Interviewer: The target is the ribosomal silencing factor RsfS from Ignavibacteriota: MAVTVKKPRTVKGFATLCAQLAAEKLAENIQILDLTKIESAPADYFVICTCQSDTQVRAVAGIVEQGGKEAGSGIPRSEGWDSQWIIIDFFDVVVHIMHHEARDFYKLEKMWSDAEFSILNENSNVVPLKAPTKNSKKSVEIVPEKE

The starting binder is an antibody Fv, numbered sequentially along each chain: VH: EVQLVQSGPELKKPGASVKVSCKASGYTIIFLFINWVRQAPGQGLEWMGWIEAGNGEATYADDFKGRFVFSLDTSVSTAYLQISSLKAEDTAVYYCERLLGSNNWGQGTLVTVSS VL: DIQVTQSPSSLSASVGDRVTITCITSTDKPYLFNWYQQKPGKVPKLLISGASRRKPGVPSRFSGSGSGTDFTLTISSLQPEDVATYYCLQMWDEQGTFGQGTKVEIK

A model of the two together, with the target as the first chain:
Amino acid sequence: MAVTVKKPRTVKGFATLCAQLAAEKLAENIQILDLTKIESAPADYFVICTCQSDTQVRAVAGIVEQGGKEAGSGIPRSEGWDSQWIIIDFFDVVVHIMHHEARDFYKLEKMWSDAEFSILNENSNVVPLKAPTKNSKKSVEIVPEKE
Amino acid sequence: EVQLVQSGPELKKPGASVKVSCKASGYTIIFLFINWVRQAPGQGLEWMGWIEAGNGEATYADDFKGRFVFSLDTSVSTAYLQISSLKAEDTAVYYCERLLGSNNWGQGTLVTVSS
Amino acid sequence: DIQVTQSPSSLSASVGDRVTITCITSTDKPYLFNWYQQKPGKVPKLLISGASRRKPGVPSRFSGSGSGTDFTLTISSLQPEDVATYYCLQMWDEQGTFGQGTKVEIK
Repeated sequence: MAVTVKKPRTVKGFATLCAQLAAEKLAENIQILDLTKIESAPADYFVICTCQSDTQVRAVAGIVEQGGKEAGSGIPRSEGWDSQWIIIDFFDVVVHIMHHEARDFYKLEKMWSDAEFSILNENSNVVPLKAPTKNSKKSVEIVPEKE
Repeated sequence: EVQLVQSGPELKKPGASVKVSCKASGYTIIFLFINWVRQAPGQGLEWMGWIEAGNGEATYADDFKGRFVFSLDTSVSTAYLQISSLKAEDTAVYYCERLLGSNNWGQGTLVTVSS
Repeated sequence: DIQVTQSPSSLSASVGDRVTITCITSTDKPYLFNWYQQKPGKVPKLLISGASRRKPGVPSRFSGSGSGTDFTLTISSLQPEDVATYYCLQMWDEQGTFGQGTKVEIK
């Protein structure tokens, strides 16, 4: 079923739209990272997905860029169009479209392991993957511990 | 297009410190990974490691753990390499480079350590 | 911990010759394997990524091949502007290692 582009009301909704657009071009291992509780994070959300070829990387990036614009994001910043890793920066949401070799090497999800992770299920609905890591035990600790 | 512009040459005495800057220009997107590469005079390239821009986490090659520190100031889109307790063998050109497979190398910064 | 052995350390060839440069790695699981060209007095330039992906603007006479531990850069017909030092870079397990370089000259 084709993804219908409508204007999301929230930043999380926009991240979900980007993930769904990537899925329409058959990107795999699509993860939505909620970074909103991480101090100094470069965005509120990452969307990370995996492609099997350079051609697929460009196709997924194209549909995400175009769909985001149609959903009202304005013109995103982008780079990496000649590489294994294209970044589309919608400011609050950054979409990482990665060849499987780049995904395996850079291990972005491990670098951002404190994020709250979500995936798309088979019905294109967002479901949690794992809880945020417990790094709030330092000097100011009213934050609940969890795994 | 993105350009990496490095700070100018440095002449230092042994035991001093130096901080090399690498400023990104063009698109203002902060880069996810900045590599640092060293080249001593007449020698080959040495991979020093990288820094991930968003969280400031650095990965160092084994030979560069200790006196070499990567850092980042995202407000000015600038990565830094700091070398402490400089030794004569630290004399080299230091390059910054982006890992996205684009051909974006800084112009290099010569650091000379001599008495 | 990754070791990369690049050969030869230098070579001299005539214009039009086929030139082959080899890197042998200590591990058979490189995720990223790149070839760089550094012309005299210039900064390095990425030629080949992922062992075989020629970057835009790189002449078709340059090609890369290999898998596992053995990787090869080939210049099918050497040109005067190809005088440079060539380096391979292997990245695996969050570590990178350059080969020691191959200086290519024209006879």

Where does it sit?

Designer: It covers the target's strand residues W85 and I87 and helical F105, Y106 and M111, with charged D54, R77, E79 and D82 nearby. All structures and outcomes here are a model's predictions, plausible but unverified by measurement.

Interviewer: Heavy-chain S102, in CDR-H3, grazes target D82. What does S102H do?

Designer: It is predicted to impair binding. The model cannot place this candidate reliably; perhaps histidine is too bulky beside that loop.

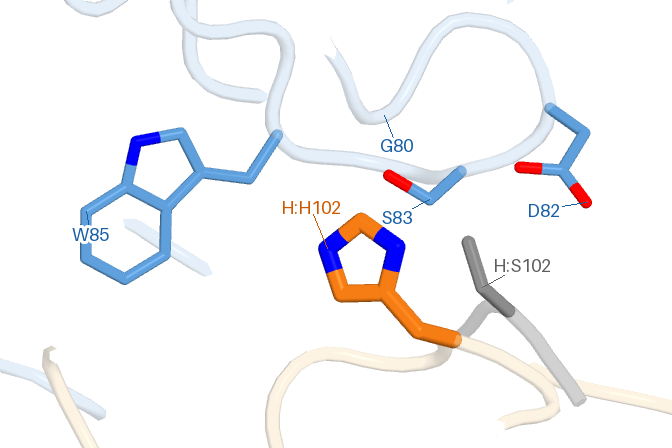
Heavy-chain S102H near target D82 and W85, with the old side chain gray, the new orange and the target blue. These views use one predicted model apiece and draw its polar contacts as dashes; the description keeps to bonds found in a majority of the models.

Interviewer: What about heavy-chain L99E, where leucine rests against target Y106?

Designer: Predicted affinity is lower, and the pose is uncertain. Burying a charge against an aromatic ring is probably costly.

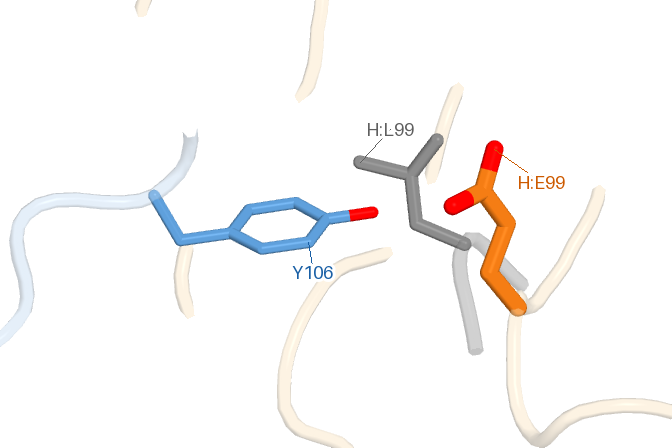
Heavy-chain L99E, overlaid on the earlier pose, beside target Y106.

Interviewer: Next come heavy-chain I29F and F31W with light-chain M91L. I29 touches target R77 and D89, F31 has no stable partner, and M91 meets F105.

Designer: The combination is predicted to be harmless but no better, so it is dropped. W31 reaches a largely hydrophobic target patch around P42, F46 and V94, and L91 keeps F105. However, F29 disengages and heavy-chain W50 loses F105, so gains and losses may cancel.

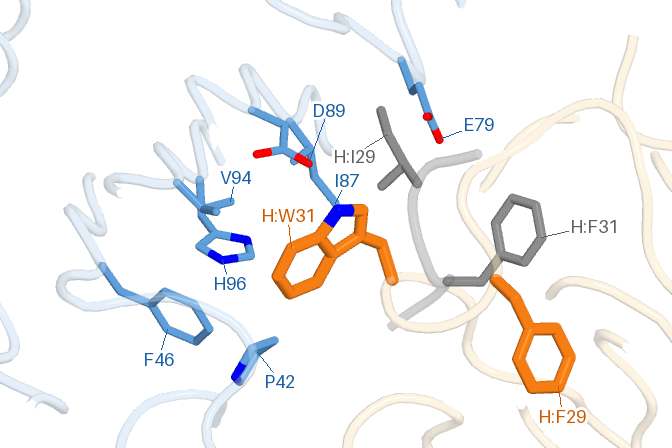
Heavy-chain F31W and I29F near target P42, F46, D89 and V94.

Interviewer: And heavy-chain F31R and L100A with light-chain L32F? L100 lies against target E79, W85 and I87, and L32 against F105 and Y106.

Designer: That candidate underperforms in silico, with no dependable pose. Alanine may leave a hollow over W85, though any of the three could be responsible.

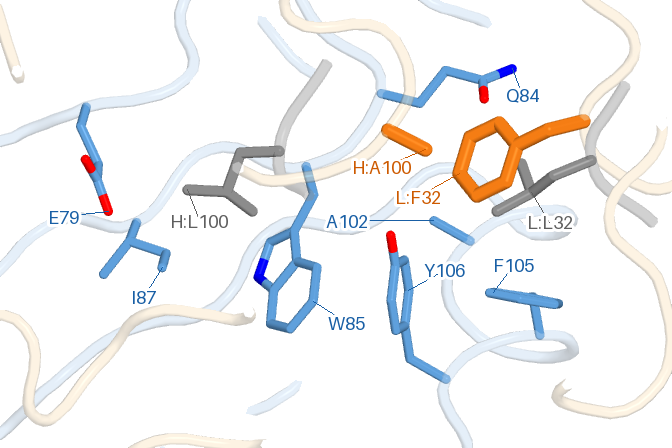
Light-chain L32F and heavy-chain L100A near target W85, I87, F105 and Y106.

Interviewer: Heavy-chain L32 also covers target W85 and I87. How do heavy-chain L32R and L100R fare together?

Designer: They come out behind in the prediction, and the placement is unclear. Charged side chains probably suit this hydrophobic surface poorly, even with E79 close by.

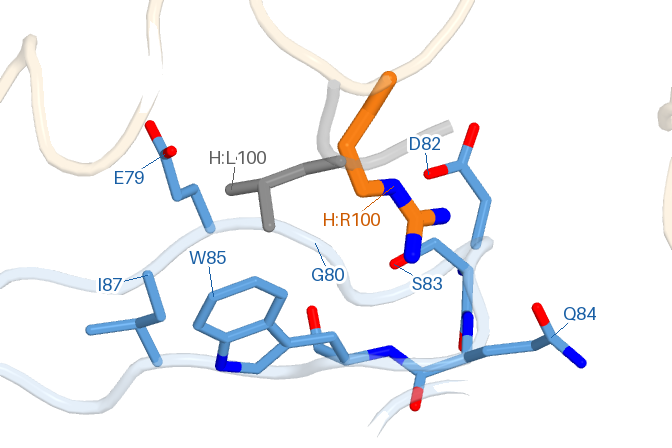
Heavy-chain L100R, overlaid on the earlier pose, near target E79, W85 and I87.

Interviewer: Suppose heavy-chain I29F is paired with light-chain R53T, where arginine forms salt bridges with target D54 and E101?

Designer: The pair is predicted to be harmful, and no convincing complex emerges. I29F appeared earlier in a neutral combination, so I suspect the lost charge pairing.

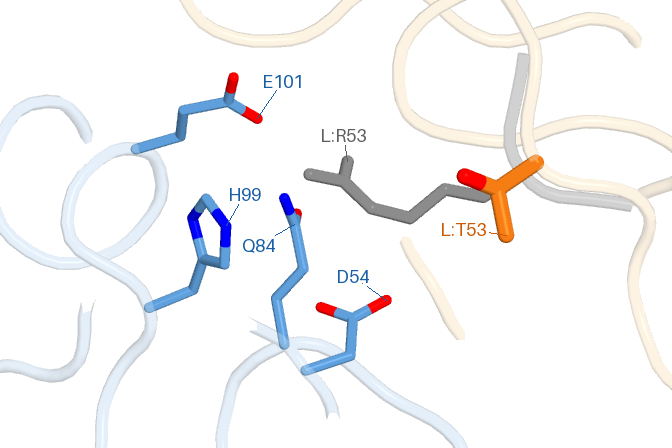
Light-chain R53T, overlaid on the earlier pose, near target D54 and E101.

Interviewer: Light-chain E94, in CDR-L3, only brushes target F105. What of E94Q?

Designer: It is predicted to improve binding and becomes the parent sequence. Glutamine lightly touches target F105 and K107. Heavy-chain I30 gains E79, while L99 loses Y106 and L100 loses I87. A neutral amide may sit more comfortably here, but the contacts hardly explain the gain.

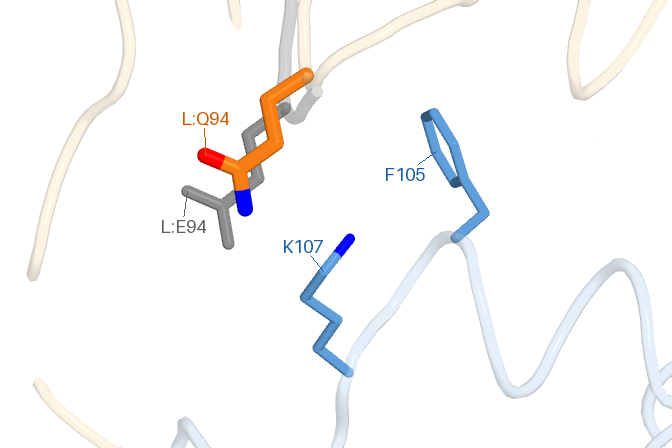
Light-chain E94Q beside target F105 and K107.

Interviewer: Then heavy-chain E57K with light-chain P30R and G96S, all at positions without lasting target contact?

Designer: Predicted affinity is much higher, and all three enter the parent sequence. The binder shifts, restoring those heavy-chain L99 and L100 contacts. Of the new residues only S96 touches the target, faintly, at F105. Added positive charge or altered loop shape might help, but no substitution can be singled out.

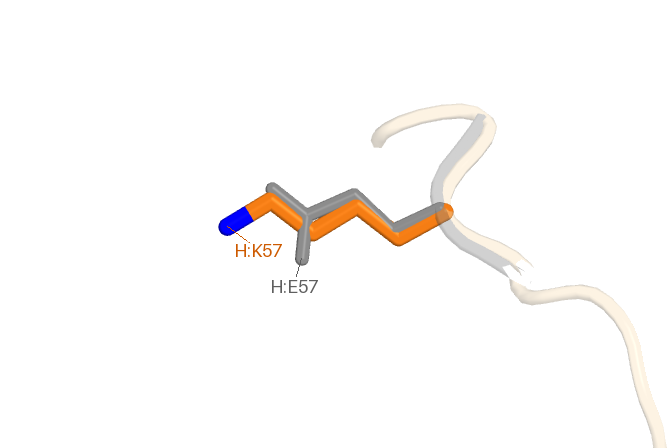
Heavy-chain E57K, with the old binder overlaid on the new pose and no target residue near enough to draw.

Interviewer: Light-chain L32 now contacts target E101, F105 and Y106, while Q94 skims F105, Y106 and K107. What happens with light-chain L32I and Q94E?

Designer: They underperform in silico. In a shifted pose, I32 keeps only F105 and E94 disengages. That fits the earlier preference for glutamine, although isoleucine could contribute.

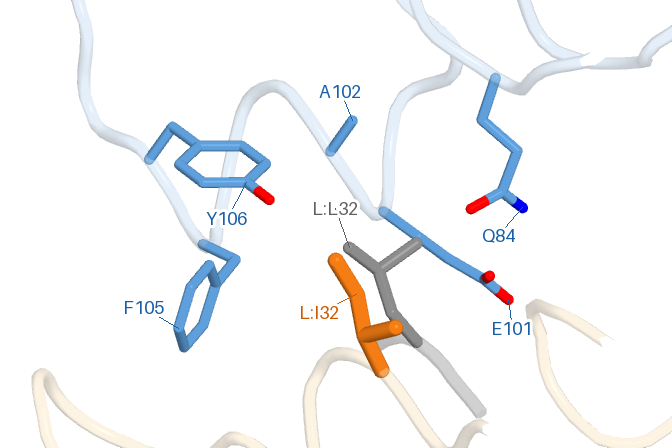
Light-chain L32I near target E101, F105 and Y106.

Interviewer: How about light-chain L32S with heavy-chain T28I, whose threonine just reaches target R77?

Designer: This candidate comes out far behind in the prediction. I28 loses R77, and S32 merely grazes target Q84. The pose moves, breaking the salt bridge from light-chain K55 to target D82. Serine is probably too small and polar to cover F105, though T28I may share the blame.

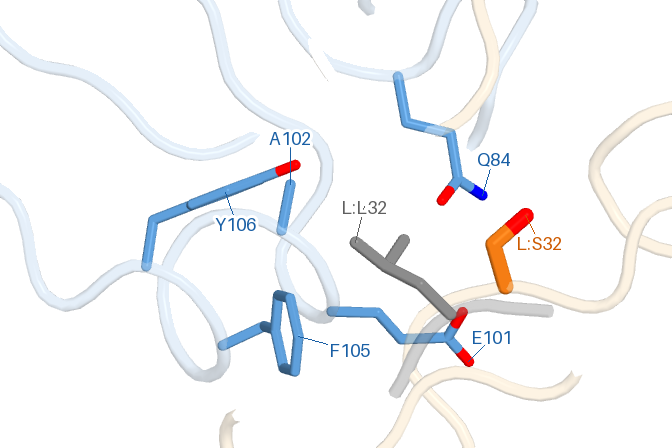
Light-chain L32S near target Q84, F105 and Y106.

Interviewer: Heavy-chain Y27 also has a glancing contact with target R77. What does Y27R bring?

Designer: Predicted affinity is essentially unchanged, so the parent sequence stays. Arginine forms a salt bridge with target D89 and hydrogen bonds to the backbone of P42 and F91. But the binder moves, and heavy-chain L99 and light-chain L32 both leave Y106, plausibly offsetting the gain.

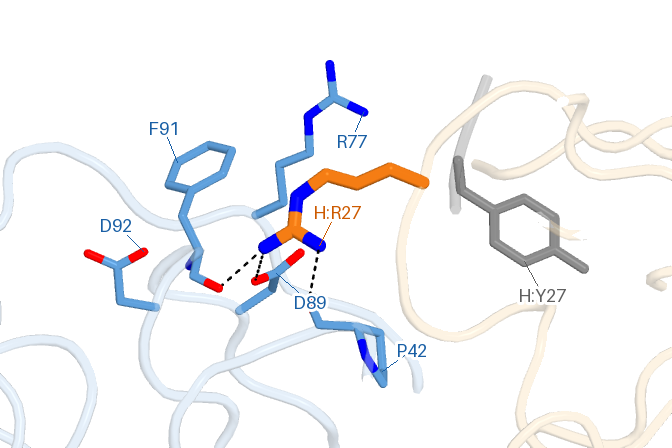
Heavy-chain Y27R near target P42, D89 and F91.

Interviewer: Consider heavy-chain L32Y with light-chain L32I and Q95L. The heavy-chain leucine sits on target W85, the light-chain one on E101, F105 and Y106, and Q95 brushes F105.

Designer: Together they outperform the parent sequence in silico and are kept. Y32 spreads across target F46, W85, I87 and H96, I32 meets E101, A102 and F105, and L95 remains peripheral. Light-chain D93 gains a salt bridge to target K107, and Q94 a hydrogen bond to the Y106 backbone. Tyrosine's broad ring may fill the strand surface better, though its effect is not isolated. Light-chain I32 appears acceptable in this company.

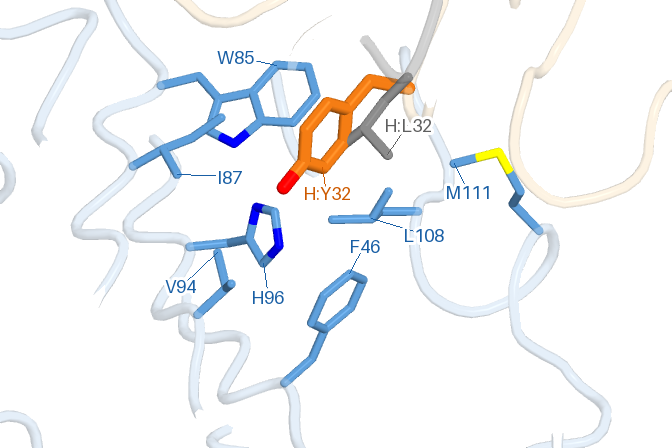
Heavy-chain L32Y near target F46, W85, I87 and H96.

Interviewer: What about heavy-chain F31L and E52H? F31 still lacks a firm contact, and E52 lies against target M111.

Designer: The pair is predicted to be helpful and is carried forward. With the pose shifted, L31 nestles against target P42, F46, D89 and V94, and H52 against W112. Heavy-chain N55 and K57 hydrogen-bond to the M111 backbone, although L100 loses I87. Leucine may fit that patch better, and histidine may suit the nonpolar helix more than glutamate.

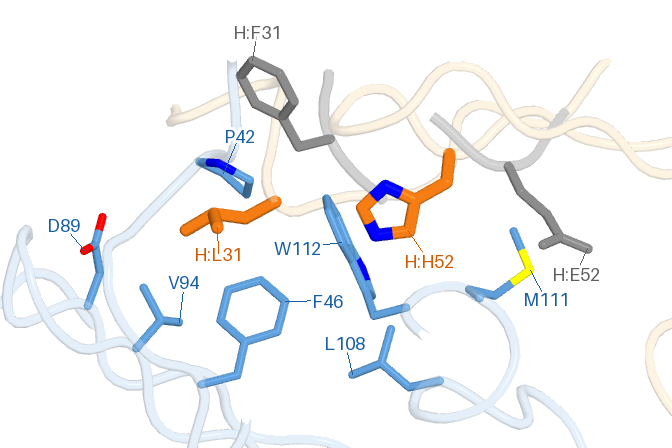
Heavy-chain F31L and E52H near target P42, F46, V94, M111 and W112.

Interviewer: Heavy-chain I30 now leans on target P42. What follows from I30K?

Designer: It comes out ahead in the prediction and joins the parent sequence. Lysine keeps P42 and adds a hydrogen bond to the target's S40 backbone, while heavy-chain L100 regains I87. Its long carbon chain probably preserves the packing while its amine reaches the carbonyl.

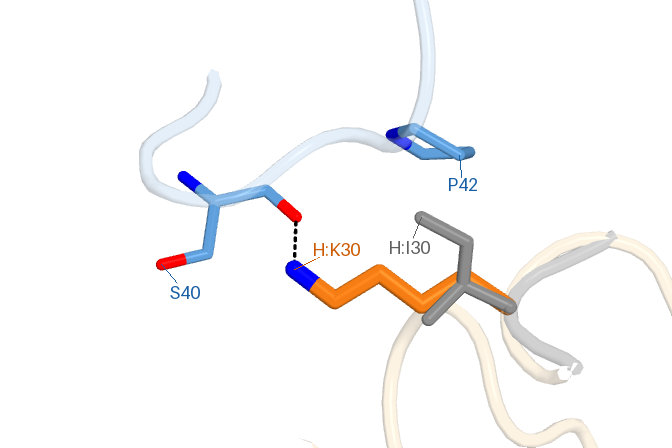
Heavy-chain I30K beside target S40 and P42.

Interviewer: And heavy-chain K30S, H52Y and G54M? K30 holds target S40 and P42, H52 meets W112, and G54 lightly touches all three.

Designer: They are predicted to impair binding. Y52 and M54 add packing around target W112, but S30 touches nothing consistently, heavy-chain L31 loses F46 and D89, and T28 loses its hydrogen bond to R77. Loosening CDR-H1 seems to outweigh the added CDR-H2 contacts.

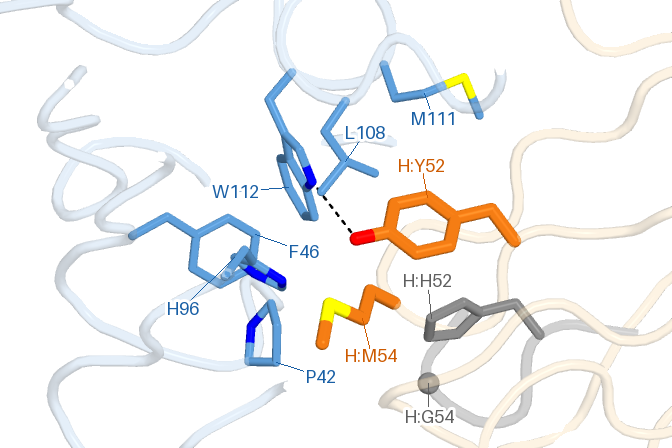
Heavy-chain H52Y and G54M near target P42, F46, M111 and W112.

Interviewer: What of heavy-chain H52V with light-chain P56Y and L95I? H52 rests on target W112, P56 on D82, and L95 grazes F105.

Designer: Predicted affinity falls. V52 touches M111 instead of W112, Y56 adds a backbone hydrogen bond to D82, and I95 changes little. Heavy-chain F33 loses M111, L99 loses Y106, and light-chain R53 nears the like-charged target R58. The weaker helix packing or that repulsion could explain it.

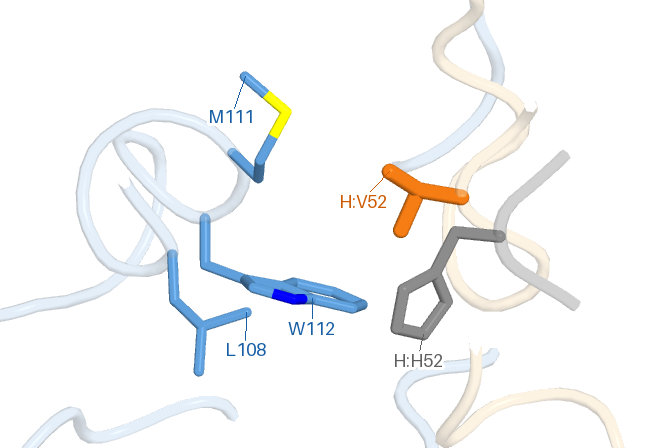
Heavy-chain H52V near target L108, M111 and W112.

Interviewer: Which design is best overall?

Designer: The parent sequence completed by heavy-chain I30K, which has a confidently modelled interface and much higher predicted affinity than the start: VH: EVQLVQSGPELKKPGASVKVSCKASGYTIKLYFINWVRQAPGQGLEWMGWIHAGNGKATYADDFKGRFVFSLDTSVSTAYLQISSLKAEDTAVYYCERLLGSNNWGQGTLVTVSS VL: DIQVTQSPSSLSASVGDRVTITCITSTDKRYIFNWYQQKPGKVPKLLISGASRRKPGVPSRFSGSGSGTDFTLTISSLQPEDVATYYCLQMWDQLSTFGQGTKVEIK

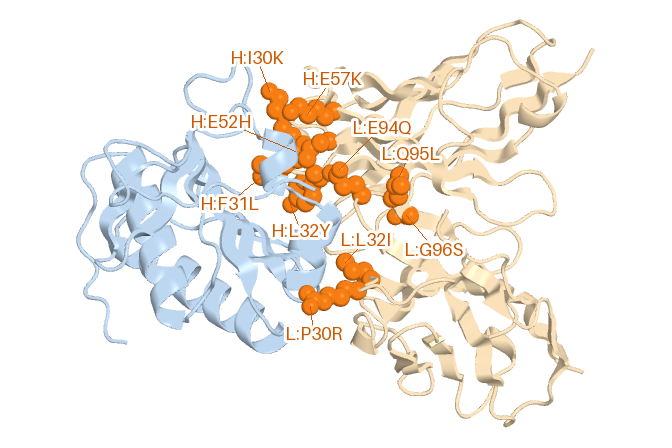
The final complex, with the target pale blue, the binder pale orange and substituted side chains as orange spheres.

Interviewer: So what does this target want from a binder?

Designer: The predictions favor a hydrophobic center with polar edges. On the heavy chain, that means leucine at 31 for the target's P42, F46 and V94 patch, Y32, F33 and L100 over W85 and I87, L99 against Y106, and histidine at 52 against W112. Light-chain 32 suits leucine or isoleucine against F105.

Around the rim, they favor heavy-chain lysine at 30 for the S40 backbone and neutral glutamine at light-chain 94. The best design also pairs heavy-chain R98 with target E79, and light-chain R53, K55 and D93 with D54, D82 and K107.

They disfavor glutamate at heavy-chain 99 and histidine at 102. Less certainly, because the substitutions come in groups, avoid arginine over W85, small residues at heavy-chain 100 or light-chain 32, losing light-chain R53, and new contacts that displace existing ones.